The target is an orphan protein, and the binder is a nanobody of 121 residues. The site lies mostly on the target's beta strands, with help from a helix and nearby loops. It offers exposed backbone, hydrophobic patches and a cluster of acidic side chains.

Target sequence: MSEIQFLNVDLELESKHDISALVEDLKRNAVVLHYDKDDYRELARIESSAEVTSPNKAINHLCELIESCSKAALKQWLGCKKRTFDIGFTSGTSPKCYSQAIDVDTLLRISAIGAGIEITLYPIEK

Starting nanobody: EVQLLESGGGLVQPGGSLRLSCAASGFTISNSFMSWVRQAPGKGPEWVSGISYGDGDTYYADSVKGRFTISRDNSKNTLYLQMNSLRAEDTAVYYCARVWGKRRYQPLDYRGQGTLVTVSS

Co-folded model of the target and the binder:
């Protein structure tokens, strides 16, 4: 019986401009999964280093990091064309109903920093 | 095109050591979180160790902490796993992987073909 579980929230970034100061600031308290750049754009994916049990906790941790970054990093953040919290779950058959909430205070915080939400369901591999 | 090629597996006695290598091409390994994942016969994939973008902070599953060491040589674009104090339960095919999405989800499409490690007396 496969179990549905929350995996983590990844912060997904895309910019036509340099975001290296932003990535370095976030790296201090988060895990940078990749940072790729070429002549056309820069892409990064960052994941909370803390053990998080819900999307609410994970998002609030990442928001704290964004809210406390340097002036240079915040300028880069604001210049991104994609700023998205990607909430990940495994798919499964148990429980028959699975719910995770994002509360109003967290939604306000996400909006205040100009970020969006994405939900990604991953299949169970054999 | 991205390619990962694992090597260095073999048969070893309990308490022994092996060093696995993963040669990468088509991308720069220091730009990504890289992992070792293993799959024992009849089991699902198990994440073993990871190394982060840039300065190379290292991460380990509790089952291998203190015994395994992940590293990379950026000049050779190669990832390593030093495995010491091997136990029978470490028997598995070991894959290196480029982490694409969540660290705890390791899809087979982003890994090499694997190298077999057998720990047996």
């Amino acid at each position: 019986m496969s179990e549905i579980q929350f995996l983590n929230v990844d912060l997904e970034l895309e910019s036509k401009h340099d975001i290296s100061a932003l990535v370095e600031d976030l790296k201090r308290n988060a895990v940078v999964l990749h940072y790729d750049k070429d002549d056309y754009r820069e892409l990064a994916r960052i994941e909370s280093s803390a053990e998080v049990t819900s999307p609410n906790k994970a998002i609030n941790h990442l928001c704290e990091l964004i809210e406390s970054c340097s002036k240079a990093a915040l300028k880069q953040w604001l210049g991104c064309k994609k700023r998205t919290f990607d909430i990940g779950f495994t798919s499964g058959t148990s429980p028959k109903c699975y719910s995770q909430a994002i509360d109003v205070d967290t939604l306000l915080r996400i909006s205040a920093i100009g970020a969006g939400i994405e939900i990604t369901l991953y299949p169970i591999e054999k | 095109e991205v390619q990962l090629l694992e090597s260095g597996g073999g048969l070893v006695q309990p308490g022994g050591s092996l060093r696995l290598s993963c040669a990468a091409s088509g991308f720069t390994i220091s730009n990504s979180f890289m992992s070792w994942v293993r799959q024992a016969p009849g089991k699902g994939p198990e994440w073993v160790s990871g190394i982060s973008y840039g300065d190379g902070d290292t991460y380990y599953a509790d089952s291998v902490k203190g015994r395994f060491t992940i590293s990379r040589d950026n000049s050779k674009n190669t990832l390593y796993l030093q495995m010491n104090s091997l136990r029978a339960e470490d028997t598995a095919v070991y894959y290196c992987a480029r982490v694409w999405g969540k660290r705890r989800y390791q899809p087979l499409d982003y890994r090499g073909q694997g190298t077999l490690v057998t720990v047996s007396s």

Every structure and outcome here comes from computation, and nothing has been measured. Residues are numbered sequentially along each chain, without an antibody scheme. Swaps are always in the nanobody, and the residues they contact belong to the target.

At the start, CDR1 pairs its backbone with target Leu33 and Tyr35, CDR2 sits by target Lys27, and CDR3 reaches the target's Asp10, Glu47 and Asp86. Each round compares a variant with the current lead, initially the starting nanobody.

Round 1 tries N31M/P107A. Asn31 in CDR1 shares a backbone hydrogen bond with target Tyr35, while Pro107 in CDR3 grazes Glu125. The pair is predicted to be tolerated, and the lead stays. Met31 keeps the bond and adds packing against Tyr35, while Ala107 has no lasting contact. A backbone bond can plausibly survive a change of side chain.

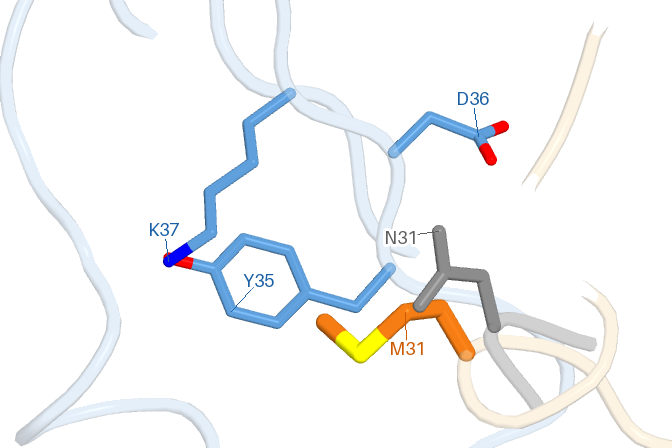
N31M beside target Tyr35, Asp36 and Lys37, with the old side chain gray, the new one orange and target residues blue. In every panel, a dashed line is a polar contact in that particular model; the discussion ignores those that don't recur across predictions.

Round 2 brings V99Y/Y105W to CDR3. Val99 rests on target Leu33, and Tyr105 lies against Leu7, Tyr122 and Pro123, hydrogen-bonding to the proline's backbone. The variant scores below the lead. It has no reliable modelled pose, so crowding by the larger rings is only a guess.

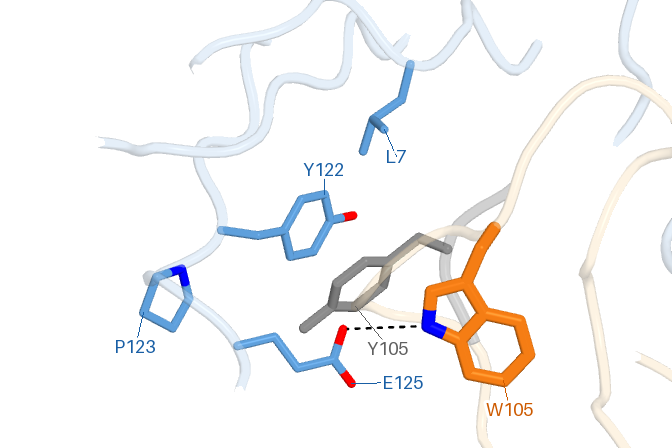
Y105W with target Leu7, Tyr122, Pro123 and Glu125.

In round 3, K102H/P107L replaces the peripheral Pro107 and CDR3's Lys102, which sits among target Leu7, Asn8 and Tyr122 and forms salt bridges with Asp10 and Asp86. Predicted affinity rises, and this becomes the current lead. His102 gives up the salt bridges but hydrogen-bonds to the backbones of Asp86 and Gly88, while Leu107 finds no steady partner. The ring's fit, or relief from repulsion by target Arg45, may help, though neither swap is tested alone.

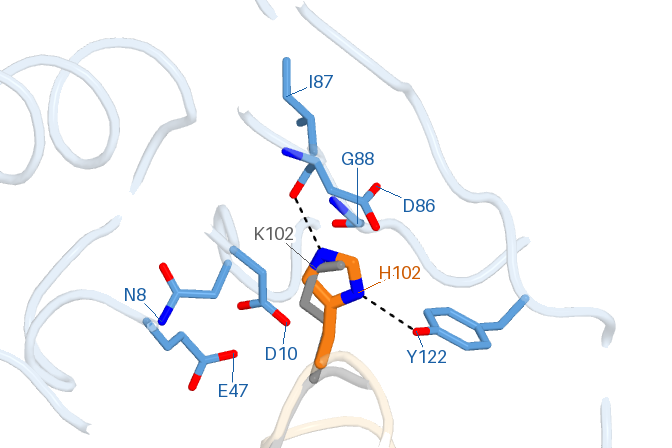
K102H among target Asn8, Asp10, Asp86, Gly88 and Tyr122.

Round 4 tests N31R/F33H in CDR1. Asn31 bonds to the backbone of target Tyr35, and Phe33 covers Val31 and Leu33 while pairing with the latter's backbone. The change is predicted to be damaging. Arg31 holds no stable contact and His33 only brushes target His34, suggesting that CDR1 has slipped off its strand.

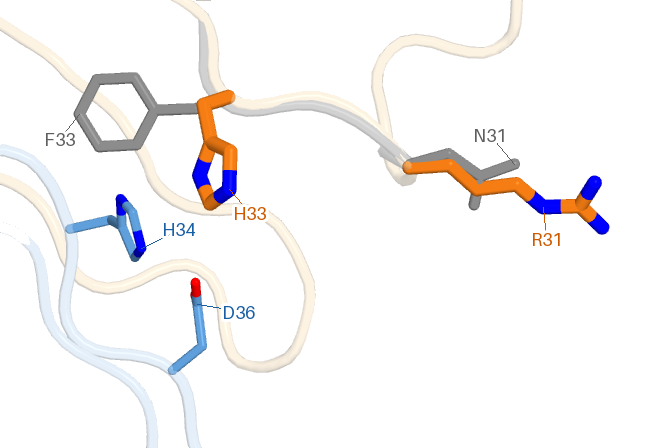
N31R/F33H near target His34 and Asp36, with the old binder laid onto the new pose.

Round 5 is S32Q/Y105T. Ser32 in CDR1 skims target Leu33 and His34, and Tyr105 now leans on Tyr122. Predicted affinity falls. Neither new residue keeps a contact, although binder Tyr59 gains one with target Val31. Losing the aromatic packing may be part of the cost.

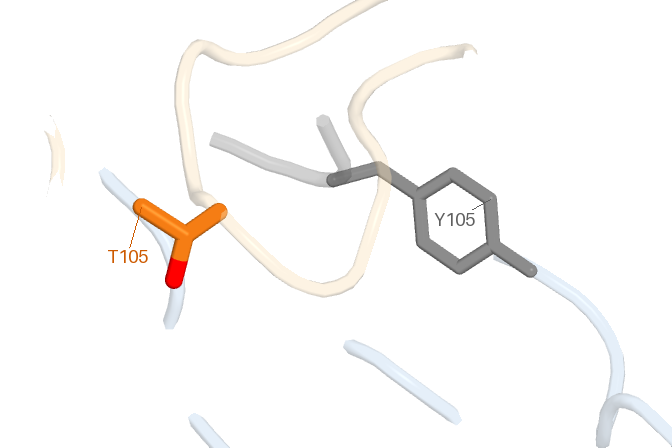
Y105T, with the old binder laid onto the new pose.

Round 6, Y53F/Y105R, changes two tyrosines: Tyr53 in CDR2, which lies across target Lys27, Val32 and Tyr35, and Tyr105, against Tyr122. It scores below the lead. Phe53 retains its neighbours and adds Val23, whereas Arg105 loses touch with the target. That points toward position 105, but the missing hydroxyl at 53 could also matter.

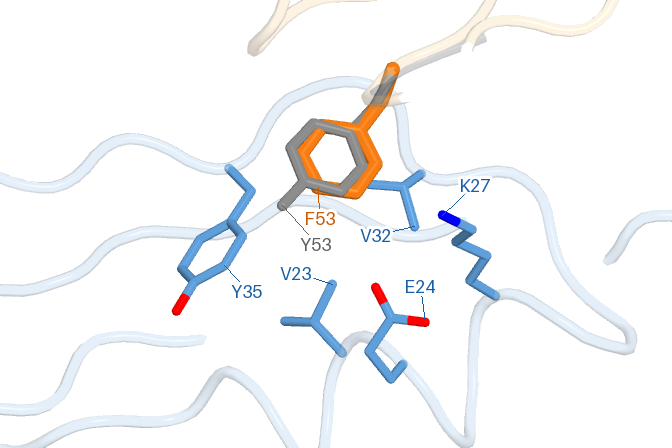
Y53F with target Val23, Lys27, Val32 and Tyr35.

Round 7 combines N31R/Y105F, at the backbone bond to target Tyr35 and the packing against Tyr122. Predicted affinity holds level, and the lead is unchanged. This time Arg31 keeps the bond and packs against Tyr35, while Phe105 reaches Leu7, Thr90 and Tyr122. Repulsion between Arg31 and target Lys37 may offset those gains. The result also casts suspicion on F33H in round 4.

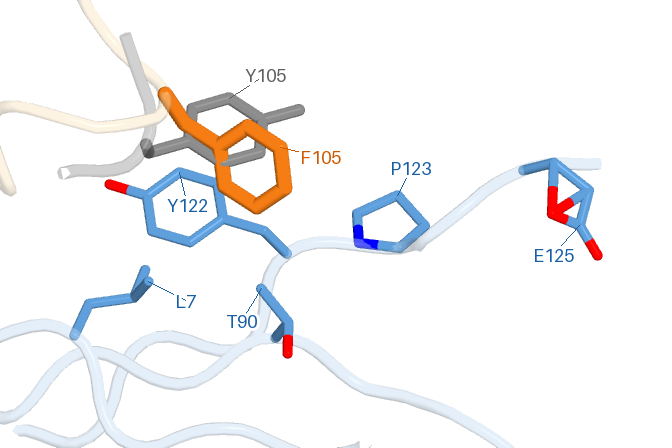
Y105F beside target Leu7, Thr90 and Tyr122.

Round 8 makes R104P/Y105R in CDR3. Arg104 touches target Leu7 and bonds to its backbone, next to Tyr105's contact with Tyr122. The swaps are predicted to be tolerated but are not kept. Pro104 still meets Leu7, and Arg105 here lies along Leu7 and Tyr122. What position 105 accepts seems to depend on the accompanying swap.

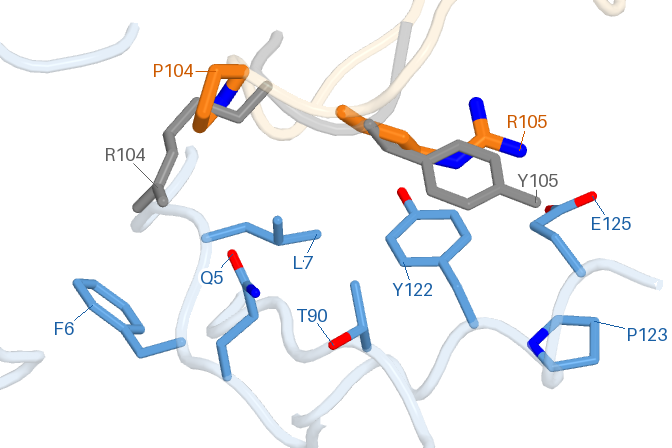
R104P/Y105R near target Leu7, Thr90, Tyr122 and Pro123.

In round 9, F33L/V99I alters two residues that both press on target Leu33. The variant scores about even with the lead, which stays. The nanobody's new Leu33 keeps the backbone bond and packing with target Leu33 but loses Val31, and Ile99 merely grazes His34. A smaller hydrophobic residue appears adequate at position 33.

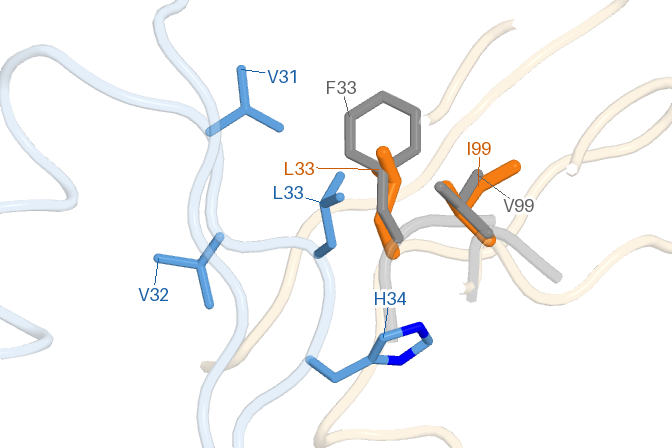
F33L/V99I with target Val31, Val32, Leu33 and His34.

Round 10 tries F33K/L108Q. Phe33 covers target Val31 and Leu33, and CDR3's Leu108 bonds through its backbone to Lys126. Predicted affinity falls. Lys33 preserves both contacts with target Leu33, while Gln108 loses its bond and only skirts Tyr122 and Glu125. Either the charge on a hydrophobic patch or the lost bond could be responsible.

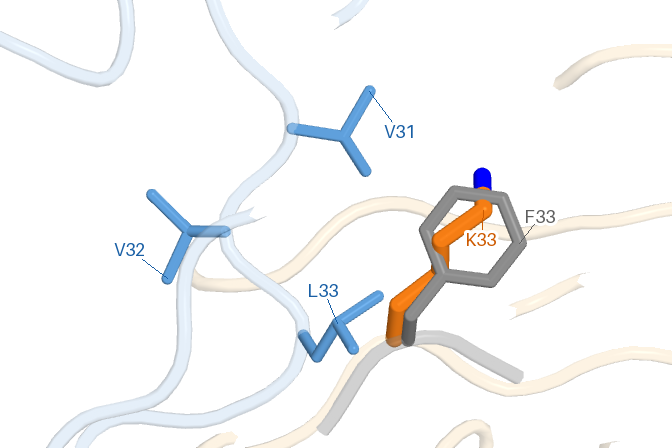
F33K against target Val31, Val32 and Leu33.

Round 11 is N31V/H102N. Asn31 pairs with target Tyr35, and His102 fills the pocket lined by Leu7, Asn8, Asp10, Asp86, Gly88 and Tyr122. The combination is predicted to be damaging. Val31 keeps the backbone bond and adds packing, but Asn102 no longer reaches Asp10, Asp86 or Gly88. Asparagine is probably too short for this pocket.

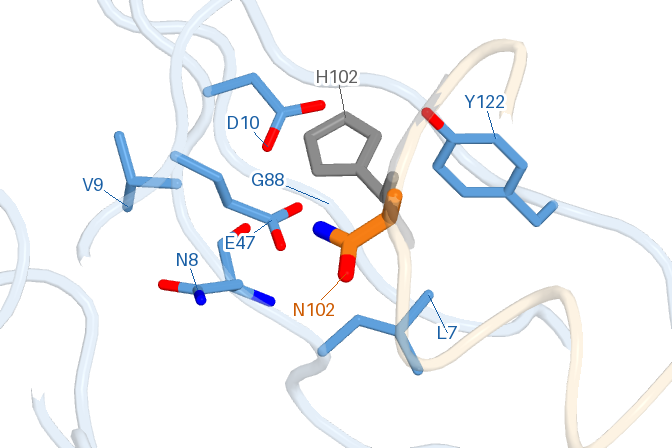
H102N among target Leu7, Asn8, Asp10, Gly88 and Tyr122.

Round 12 introduces S32Y/R104Y, where Ser32 hardly meets target Leu33 and His34, and Arg104 holds Leu7. It scores above the current lead and replaces it. Tyr32 packs against His34 and Asp36 and hydrogen-bonds to the aspartate, while Tyr104 spreads over Leu7, Thr90 and Tyr122. Both rings cover more surface, so either or both may supply the gain.

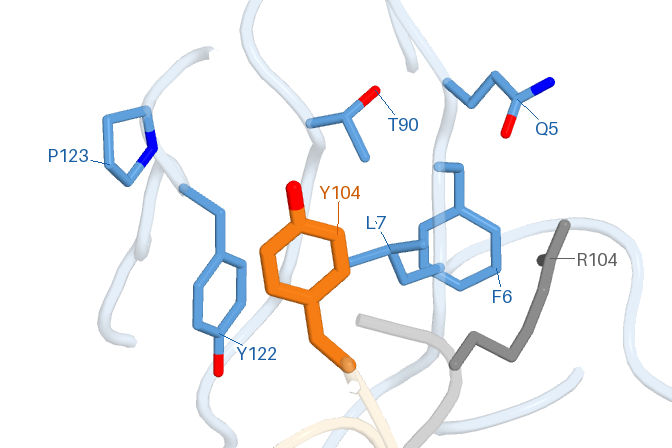
R104Y with target Leu7, Thr90 and Tyr122.

Round 13 tests Y53K/L107R. In this lead, Tyr53 contacts target Val23, Lys27, Val32 and Tyr35, and Leu107 rests on Tyr122. Predicted affinity falls sharply. No trustworthy pose emerges to explain it, though both swaps put charge where uncharged side chains had packed, one of them beside the positive Lys27.

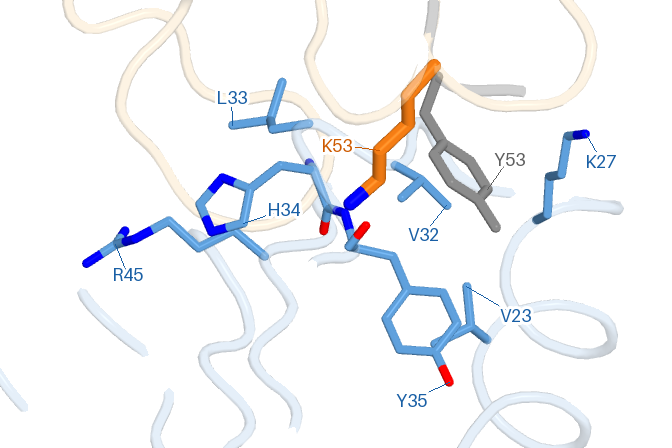
Y53K near target Val23, Lys27, Val32 and Tyr35, with the variant laid onto the earlier design's pose.

Round 14 makes G101A/H102K in CDR3. The backbone of Gly101 bonds to target Tyr122, and His102 bonds to the backbones of Asp86 and Gly88. The pair is predicted to be advantageous and becomes the current lead. Ala101 packs against Arg45, and Lys102 restores the salt bridges to Asp10 and Asp86, despite Arg45's nearby charge. Since round 3 went the other way, the preference at 102 may depend on the surrounding loop, or the alanine may provide the benefit.

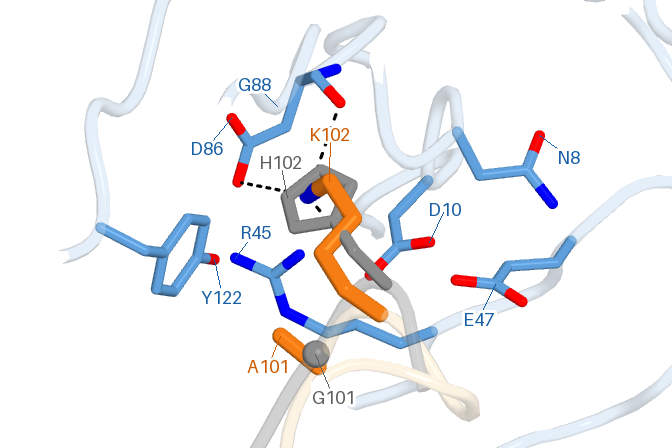
G101A/H102K among target Asp10, Arg45, Glu47 and Asp86.

In round 15, the swaps are R103H/Q106H, both in CDR3. Arg103 lies over target Val31 and Leu33, forms a salt bridge with Glu47 and bonds to Ser48's backbone, while Gln106 has no regular partner. The variant scores far below the lead. His103 touches only Leu7, and a new hydrogen bond from His106 to Glu125 apparently cannot replace the arginine's network.

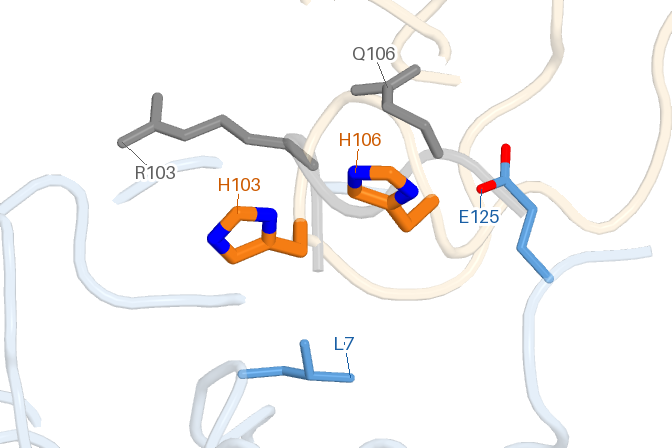
R103H/Q106H near target Leu7 and Glu125, with the old binder laid onto the new pose.

Round 16 puts Y53R/Y59R into CDR2. Tyr53 spans the target's helix and strand, and Tyr59 just reaches Val31. This is predicted to be severely damaging. Arg53 contacts Val32, His34 and Tyr35 but loses Val23 and Lys27 on the helix, and Arg59 makes only glancing contacts. As in round 13, positive charge near target Lys27 is a plausible problem.

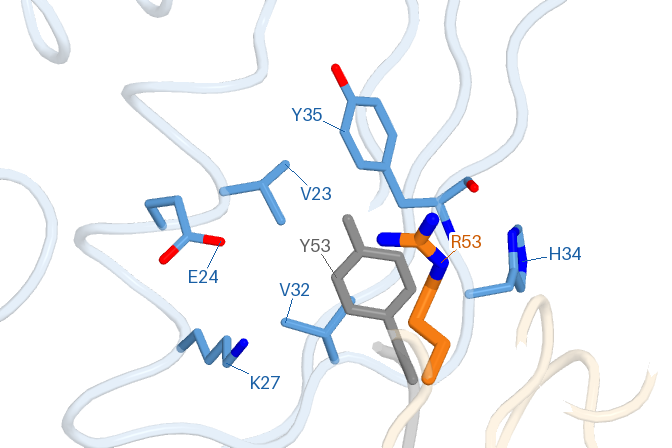
Y53R with target Val23, Lys27, Val32, His34 and Tyr35.

Round 17 tries Y32F/R103V. Tyr32 hydrogen-bonds to target Asp36, and Arg103 pairs its charge with Glu47. Predicted affinity falls steeply. Phe32 keeps its packing without the hydrogen bond, and Val103 still touches Leu33 and Glu47 but loses the salt bridge and the Ser48 bond. Packing alone seems insufficient at one or both positions.

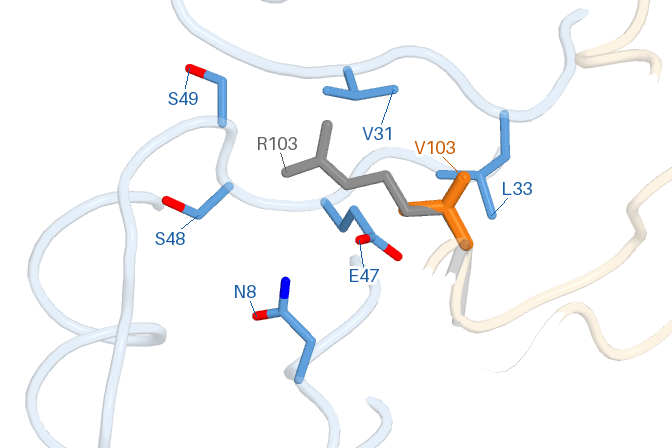
R103V beside target Val31, Leu33, Glu47 and Ser48.

Round 18, K102W/R103Q, replaces the residues that form salt bridges with target Asp10, Asp86 and Glu47. It scores far below the lead. Trp102 packs against Leu7, Asn8, Gly88 and Thr120, and Gln103 retains only a backbone bond to Glu47. Leaving the acidic cluster without these charged partners is the likely cost.

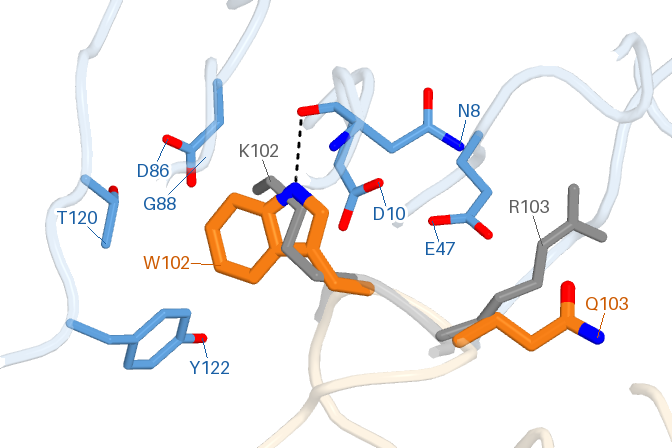
K102W/R103Q among target Asp10, Glu47, Asp86, Gly88 and Thr120.

The best design of the series is the lead from round 14, which differs from the start by S32Y/G101A/R104Y/P107L. It scores far above the starting nanobody, and its interface is predicted with moderate confidence.

Final nanobody: EVQLLESGGGLVQPGGSLRLSCAASGFTISNYFMSWVRQAPGKGPEWVSGISYGDGDTYYADSVKGRFTISRDNSKNTLYLQMNSLRAEDTAVYYCARVWAKRYYQLLDYRGQGTLVTVSS

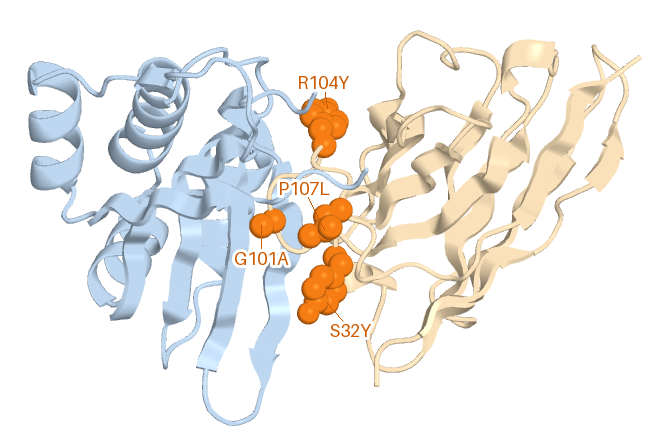
The final complex, with the target pale blue, the binder pale orange and side chains that differ from the start as orange spheres.

Against this target, the predictions favor a CDR3 that answers the acidic cluster. Binder Arg103 combines a salt bridge to target Glu47 with hydrophobic packing, and every variant replacing it scores far lower, though always with a second swap. Binder position 102 suits a polar side chain that reaches target Asp10 and Asp86: lysine in the best design, or histidine in another context. Beside these, the best design has alanine at 101 and tyrosines at 104 and 105, with Tyr105 covering target Leu7 and Thr90.

Elsewhere on the binder, the predictions favor backbone pairing at 31 and 33, a hydrophobic side chain at 33, a tyrosine at 32 that can bond to target Asp36, and an aromatic ring at 53 between helix and strand. The side chain at 31 appears more negotiable. They argue against positive charge at 53, polar residues at 33, asparagine or tryptophan at 102, and giving up the arginine at 103.